A minibinder for a DinB-like protein from Exiguobacterium

A phenylalanine on a helix of the target, a DinB-like domain-containing protein from Exiguobacterium, offered its ring to both helices of a 63-residue minibinder. The site also included a patch of amide side chains and a cluster of arginines. Binding was never measured, and every structure and outcome described here came from computational prediction.

Target sequence: MAFEEVYLTAIQARFRAVREPAEQALGWLNEEQFHQTLAPDTNSVALLIQHMTNNMTSRWTDFLTTDGEKPDRNRDAEFVDQGHDKETLLTLWNDGWKLVESTLVSLTPDDLERTVLIRGEPHLVVDAIERQLAHYAYHTGQLIFLMKILLGPDFKPLTIPLPHQRH

Starting binder sequence: QYTEIELALAARILQLMNAIWDDDDDDPGDNSPEGRERRAQRARYQVELAALMFIFEQLLAQR

Computed backbone of the complex, before any changes:
Amino acid sequence: MAFEEVYLTAIQARFRAVREPAEQALGWLNEEQFHQTLAPDTNSVALLIQHMTNNMTSRWTDFLTTDGEKPDRNRDAEFVDQGHDKETLLTLWNDGWKLVESTLVSLTPDDLERTVLIRGEPHLVVDAIERQLAHYAYHTGQLIFLMKILLGPDFKPLTIPLPHQRH
Amino acid sequence: QYTEIELALAARILQLMNAIWDDDDDDPGDNSPEGRERRAQRARYQVELAALMFIFEQLLAQR
């Protein structure tokens, strides 16, 4: 079994493990909680979703063939709460992650040795992938921390797969 | 329910998280003076964040 095949399987699982705990907790929020901030100049859950999903669209659309920073990316809109309701935010979340996951599934072992551009700078495909894993892990950590505060006692135990589970 | 002190600490933690990763443009190969200063400032924020996370976890453990 080639290392590249093992890597592609493992990285798909790693991205899913980042997505799933945060997504579970997002389902517990009410409409108001998506937009709450703990202080002026801090990000709400809605703003973090806007940041993450715009990044996903930019980095992962046509991943192998276009620059990872798309020219039509509206960075100003990422920093302003757009007033989306819960249903819209969850749709953005799901669509962004679908793009990431479908892209990862589409990659072949040979693709891992290719170079892509991000803001005109060359990156190995593996480096471009690992950058985004770290980025989304960081933001889901922010999301989970914030949601624990917002939900308080309503924050339920997350379902997290363990390496050696028993039945 | 979180206390006012716990909420203020959580807010500062979130501010630091934003400042560390305020821009998803991260170029670890940028060795210009400006790139080095960005990474140095990020490292200072990361040290403060680690300390505040530790304090926050200690306060929660006392509840």

In the starting complex, the binder surrounded target Phe145 with Ala10, Ile13 and Leu14 from its first helix and Met53 and Phe56 from its second. Binder Asn18 hydrogen-bonded to target Asn43 and Gln142, while an acidic binder loop formed salt bridges with target Arg59, Arg75 and Arg119. Each design was made from, and compared with, the best one so far, called the template.

1. In the L14V/N18D design, predicted recognition of the target was better. Both edits lay in the first helix. The shorter Val14 kept the leucine's packing against target Leu38 and Phe145 and exchanged Leu146 for Thr42. Binder Asp18 retained the hydrogen bonds to target Asn43 and Gln142, and now also packed against Asn43 and bonded to its backbone. A carboxylate is a strong hydrogen-bond acceptor and may have suited this amide-rich patch, although neither edit was tested alone. Both were carried forward in the new template.

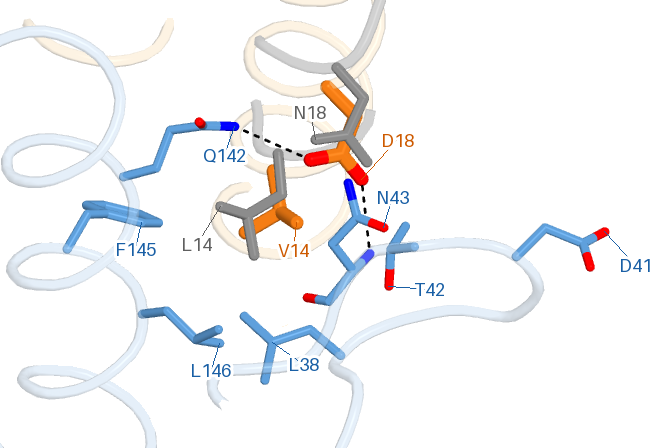
L14V and N18D near target Leu38, Thr42, Asn43, Gln142 and Phe145, with old side chains in gray, new ones in orange and target residues in blue. Only one of the repeated predictions is pictured each time, with dashes for its possible hydrogen bonds; the text follows the consensus of the predictions, so the two can differ.

2. Introducing D18T was predicted to lower binding to the target. Binder Thr18 still bonded to the backbone of target Asn43 and rested against Thr42, but the aspartate's hydrogen bonds to the Asn43 and Gln142 side chains were gone. Because the edit stood alone, it suggested that this position needed a group able to bridge those amides, which threonine's short, branched side chain apparently could not do. The template kept Asp18.

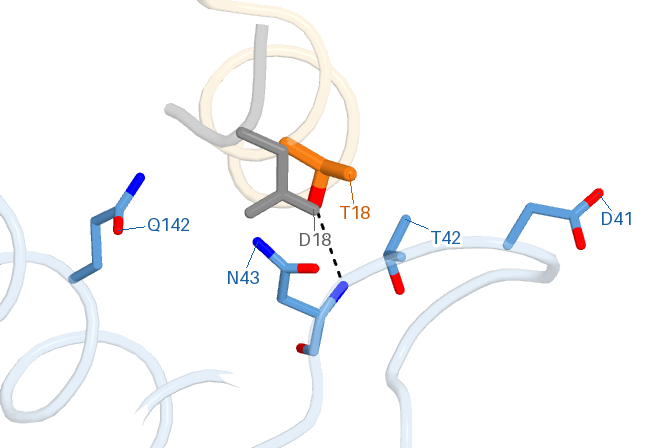
D18T beside target Asp41, Thr42, Asn43 and Gln142.

3. Versus the template, the Y2N/D22N design was computed to be the weaker binder. Near the binder's amino terminus, Tyr2 had lain against target Ile149 and Gly152 and bonded to the backbone of Lys148, whereas Asn2 only grazed Ile149. In the acidic loop, Asn22 gave up a salt bridge with target Arg75 for hydrogen bonds to Asn43 and Arg75 and packing against Phe79. Loss of either the ring or the charge could have been responsible, and both edits were dropped.

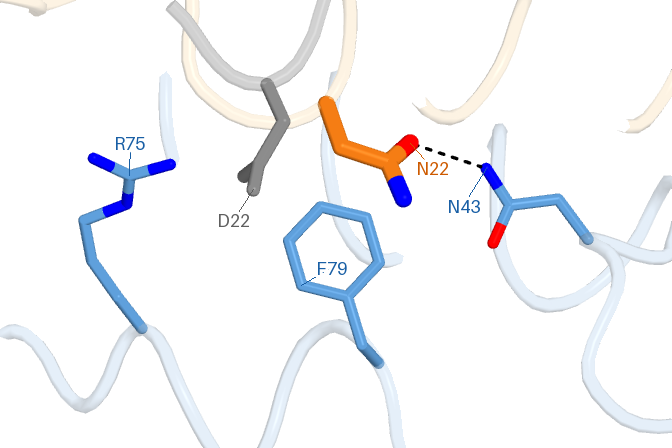
D22N with target Asn43, Arg75 and Phe79.

4. The Y2V/I13S design, as modelled, may well have bound far less tightly than the template. Binder Val2 kept none of the tyrosine's contacts. In the first helix, Ser13 still met target Phe145, but offered the ring a small polar group in place of isoleucine's hydrocarbon. Reduced hydrophobic burial at either position, or both, was a plausible cause. The template was unchanged.

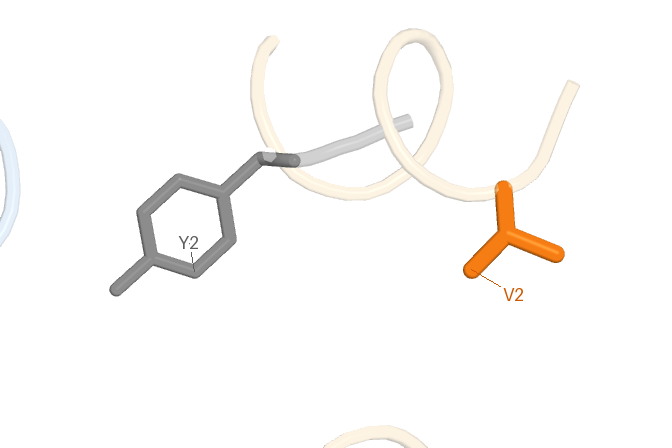
Y2V, with the old binder laid onto the new pose and no target residue near enough to be drawn.

5. Together, Y2F, V14L, Q15I and M17F probably left the binder holding the target far less tightly, according to the prediction. Binder Phe2 kept only target Ile149, Leu14 resumed its original contacts, and Ile15 scarcely reached target Thr42. Binder Phe17 lay against target Tyr138, Gly141 and Gln142, without the methionine's backbone hydrogen bonds or its contact with Phe145. The binder shifted, and its Asp18 lost the bond to the target Asn43 backbone. A rigid ring replacing flexible methionine might have displaced the first helix, but that effect was not isolated. None of the edits was kept.

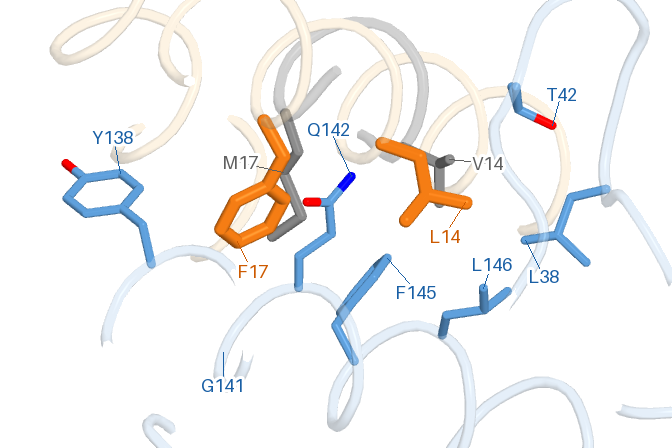
V14L and M17F among target Leu38, Tyr138, Gly141, Gln142, Phe145 and Leu146.

6. In the D23E/N31Q design, computed recognition of the target was essentially unchanged. Binder Asp23 had made no stable contact, while the longer Glu23 formed salt bridges with target Arg59, Arg73 and Arg75, bonded to Asn55 and lay against His135. Binder position 31, also in a loop, stayed clear of the target. Repulsion from nearby target Glu69, or the cost of stripping water from charged groups, may have offset the new interactions. The template stood.

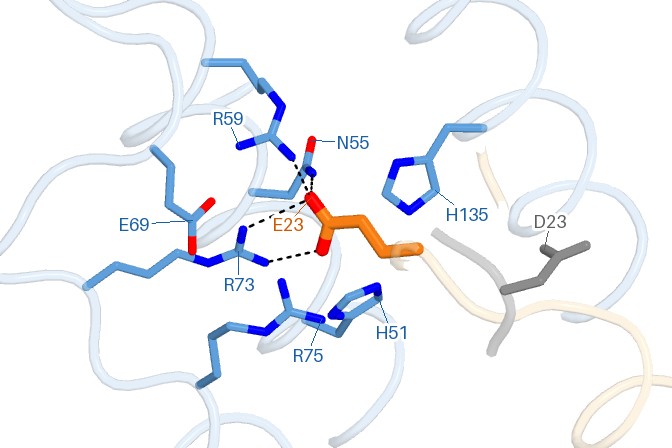
D23E among target Asn55, Arg59, Glu69, Arg73, Arg75 and His135, with the old binder laid onto the new pose.

7. Introducing D25Q was predicted to leave binding about where it was. In the binder's loop, Asp25 had only brushed target Arg119, and Gln25 leaned on target Arg75 instead. This particular negative charge therefore appeared dispensable, perhaps because its acidic neighbours remained. The edit was not adopted.

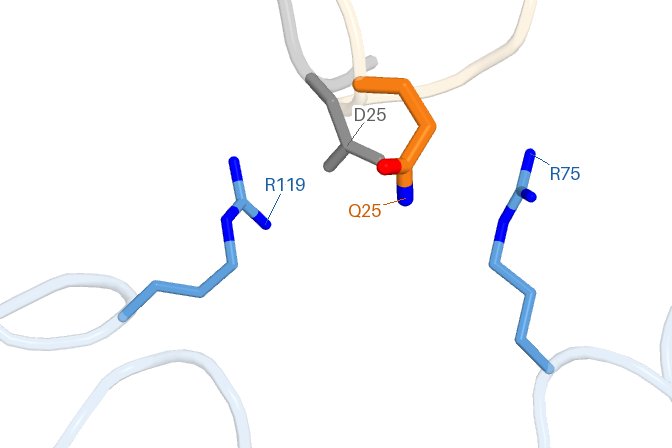
D25Q with target Arg75 and Arg119.

8. Against the template, the A10V/I13V/Q15R/L16Y design was predicted to be the weaker binder. All these edits lay in the first helix. Binder Ala10 had fitted against target Phe145 and Ile149, but Val10 traded Phe145 for Leu38, which binder Ala11 no longer touched. Binder Arg15 made only glancing contacts where glutamine had packed against target Thr42, while Val13 and Tyr16 kept their predecessors' partners. Crowding at position 10 was one possible explanation, and the template was retained.

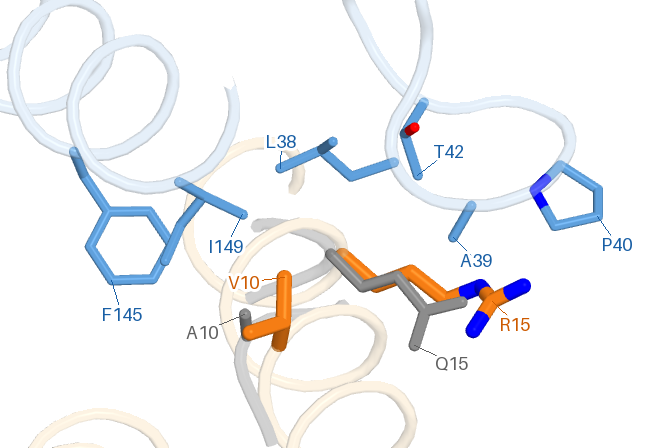
A10V and Q15R near target Leu38, Ala39, Pro40, Thr42, Phe145 and Ile149.

9. Taken alone, L60E may well have made the binder hold the target more tightly in the model. In the second helix, Leu60 had found no lasting partner, whereas Glu60 formed a salt bridge with target Lys148. Binder Tyr2 lost its hydrogen bond to the backbone of that lysine, so this bond was evidently not essential. The gain probably came from pairing opposite charges at the edge of the hydrophobic patch. L60E joined L14V and N18D in the template.

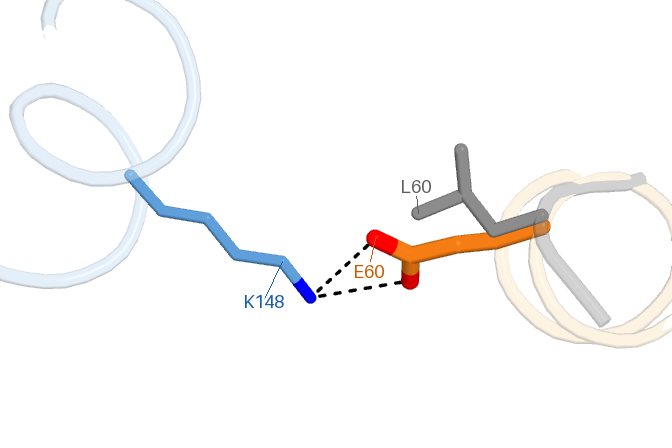
L60E beside target Lys148.

10. Q1G, D23N, D25G and Y45D probably left predicted binding about as tight as before. Binder Gly25 lost the salt bridge to target Arg119 that Asp25 made in this template, but binder Asp26 took it over. The other edited positions had little or no contact before or after. The run of aspartates seemed to provide redundancy, one carboxylate standing in for another. These edits were not carried forward.

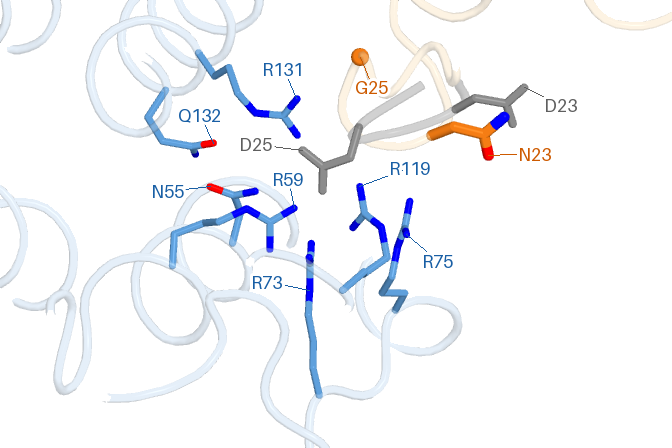
D25G and D23N near target Asn55, Arg59, Arg73, Arg75 and Arg119.

11. In the A10M/Q15R design, modelled recognition of the target was poorer. Binder Met10 kept target Ile149 but lost Phe145, while binder Arg15 gained a hydrogen bond to the backbone of target Pro40. Binder Ala11 again parted from target Leu38, and binder Glu60 from target Lys148. The resemblance to design 8 suggested limited room at position 10, but both designs also carried Q15R, so the cause remained ambiguous. Neither edit was retained.

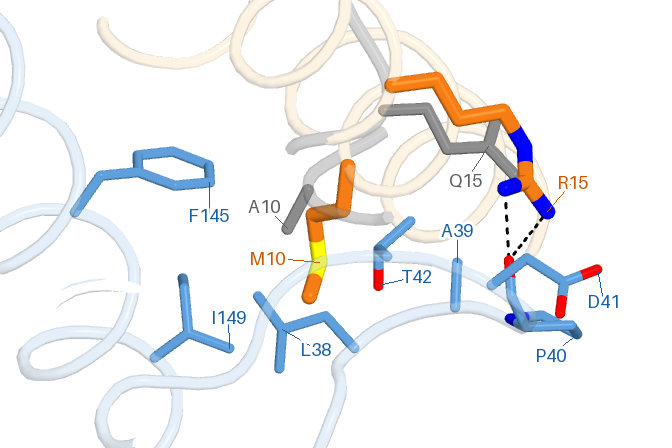
Q15R and A10M with target Leu38, Pro40, Thr42, Phe145 and Ile149.

12. Introducing Q15L, M17Q, I20V and F56K was predicted to lower binding sharply. The binder could not be placed reliably, so only the old contacts offered clues. Its Gln15 had packed against target Ala39 and Thr42, its Met17 against Gln142 and Phe145, its Ile20 against Tyr138, and its Phe56 against Phe145 and Ile149. Bringing an amide and a charge into the apolar shell around target Phe145 could have been costly. The template stayed as it was.

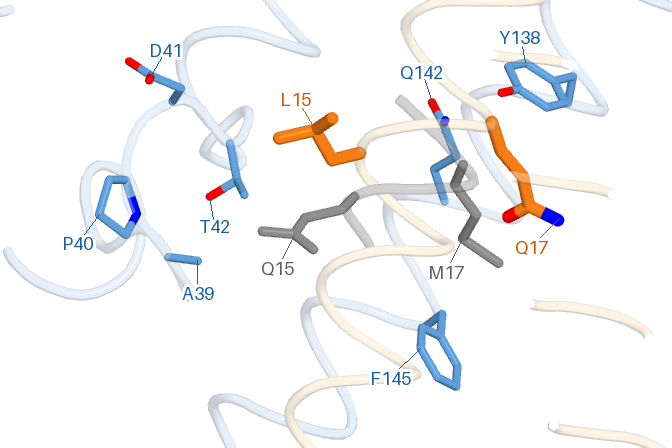
M17Q and Q15L with target Ala39, Thr42, Tyr138, Gln142 and Phe145.

13. Versus the template, the D18A/D24Y/D25E/E60Y design was computed to be a much weaker binder, and its position on the target was uncertain. The edits removed the carboxylates that had linked binder Asp18 to target Asn43 and Gln142, binder Asp24 to target Asn55, Arg73 and Arg75, and binder Glu60 to target Lys148. Only D25E preserved its charge. Losing polar anchors across the site was consistent with designs 2 and 9, though each edit's share was unknown. All were discarded.

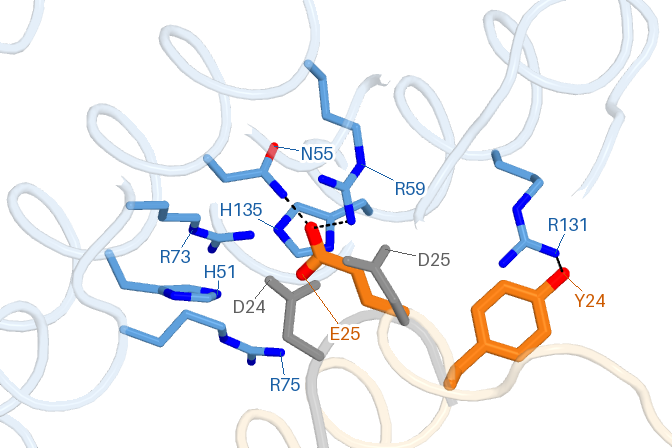
D25E and D24Y near target Asn55, Arg59, Arg73, Arg75 and His135.

14. The Y2P/A10S/D18S/D23A design, by prediction, may well have bound far less tightly than the template. No dependable arrangement of the complex emerged. Binder Tyr2 and Ala10 had both covered target Ile149, and binder Asp18 had bridged target Asn43 and Gln142, while binder Asp23 had hardly engaged. Serine was plausibly too short at position 18 and too polar at position 10, but these effects could not be separated from loss of the tyrosine. The template was kept.

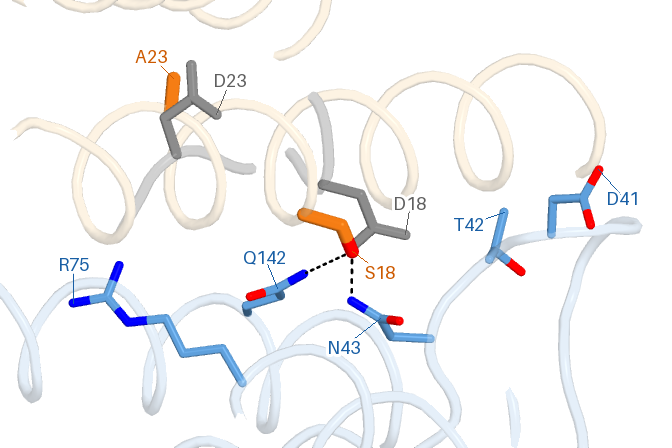
D18S and D23A with target Thr42, Asn43, Arg75 and Gln142.

15. Q1S, L9I, D23E and P28E probably left the binder holding the target more tightly, as computed. Where binder Asp23 had only skimmed target Arg75, Glu23 paired with Arg59, Arg73 and Arg75, bonded to Asn55 and rested on His135, again close to Glu69. Binder Asp24 gave up target Arg73, and binder Ser1, Ile9 and Glu28 made no persistent contact. Glu23 was the visible change, yet the same interactions had brought no gain in design 6, so contacts alone did not explain the result. The accompanying edits or the newer template may have mattered. All four edits were carried forward.

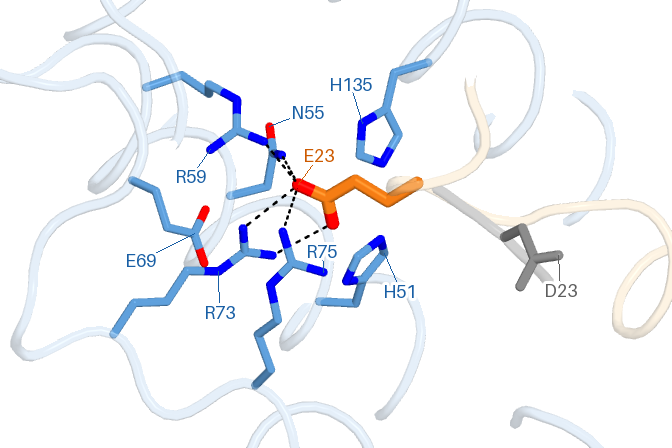
D23E with target Asn55, Arg59, Glu69, Arg73, Arg75 and His135, the old binder being superimposed on the new pose.

16. In the A10K/D24N design, predicted recognition of the target was far poorer. Like valine and methionine before it, binder Lys10 lost target Phe145. Binder Tyr2, Ala11 and Glu60 also separated from target Ile149, Leu38 and Lys148, respectively. In the loop, Asn24 made neutral hydrogen bonds to target Arg75 and Arg119 where aspartate had made salt bridges. A long cation in a snug apolar position and weaker attraction to the arginines could both have contributed. Neither edit was kept.

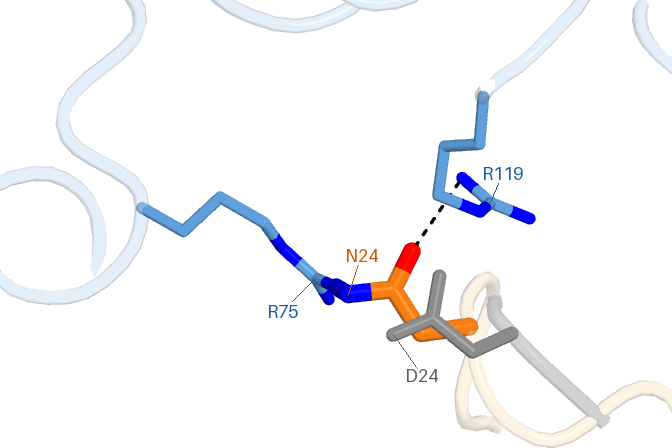
D24N beside target Arg75 and Arg119.

The best design overall was design 15, which carried Q1S, L9I, L14V, N18D, D23E, P28E and L60E. It was predicted to bind far better than the starting binder, and its interface was modelled with confidence.

Final binder sequence: SYTEIELAIAARIVQLMDAIWDEDDDDEGDNSPEGRERRAQRARYQVELAALMFIFEQLEAQR

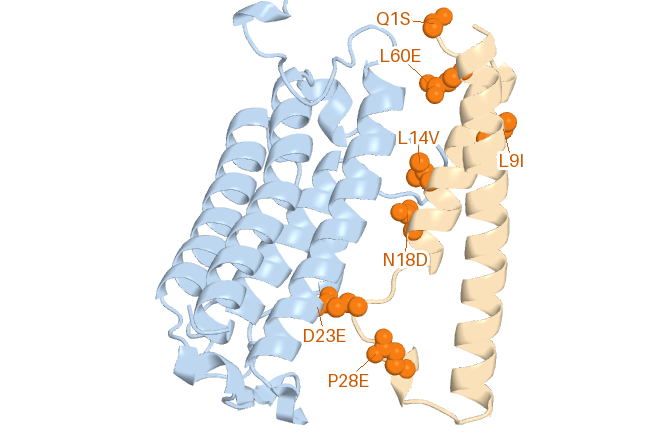
The whole final complex, with the target in pale blue, the binder in pale orange and the side chains that differ from the start as orange spheres.

Against this target, the predictions favored an apolar binder face around target Phe145, Ile149 and Leu38, supplied by Tyr2, Ala10, Ala11, Ile13, Val14, Met53 and Phe56, with binder Met17, Ile20 and Trp21 continuing the interface toward target Tyr138. Around that face they favored carboxylates: binder Asp18 between target Asn43 and Gln142, binder Glu60 opposite target Lys148, and binder Glu23 and Asp24 among the arginines. Single edits supported the choices at positions 18 and 60, and indicated that position 25 did not need its charge.

The predictions disfavored side chains at binder position 18 too short to bridge the target's amides. On the less direct evidence of combined edits, they also disfavored replacing Tyr2 or Gln15, putting anything larger or more polar than alanine at position 10, placing a ring at position 17, neutralizing Asp22 or Asp24, and bringing polar or charged groups into the packing around target Phe145.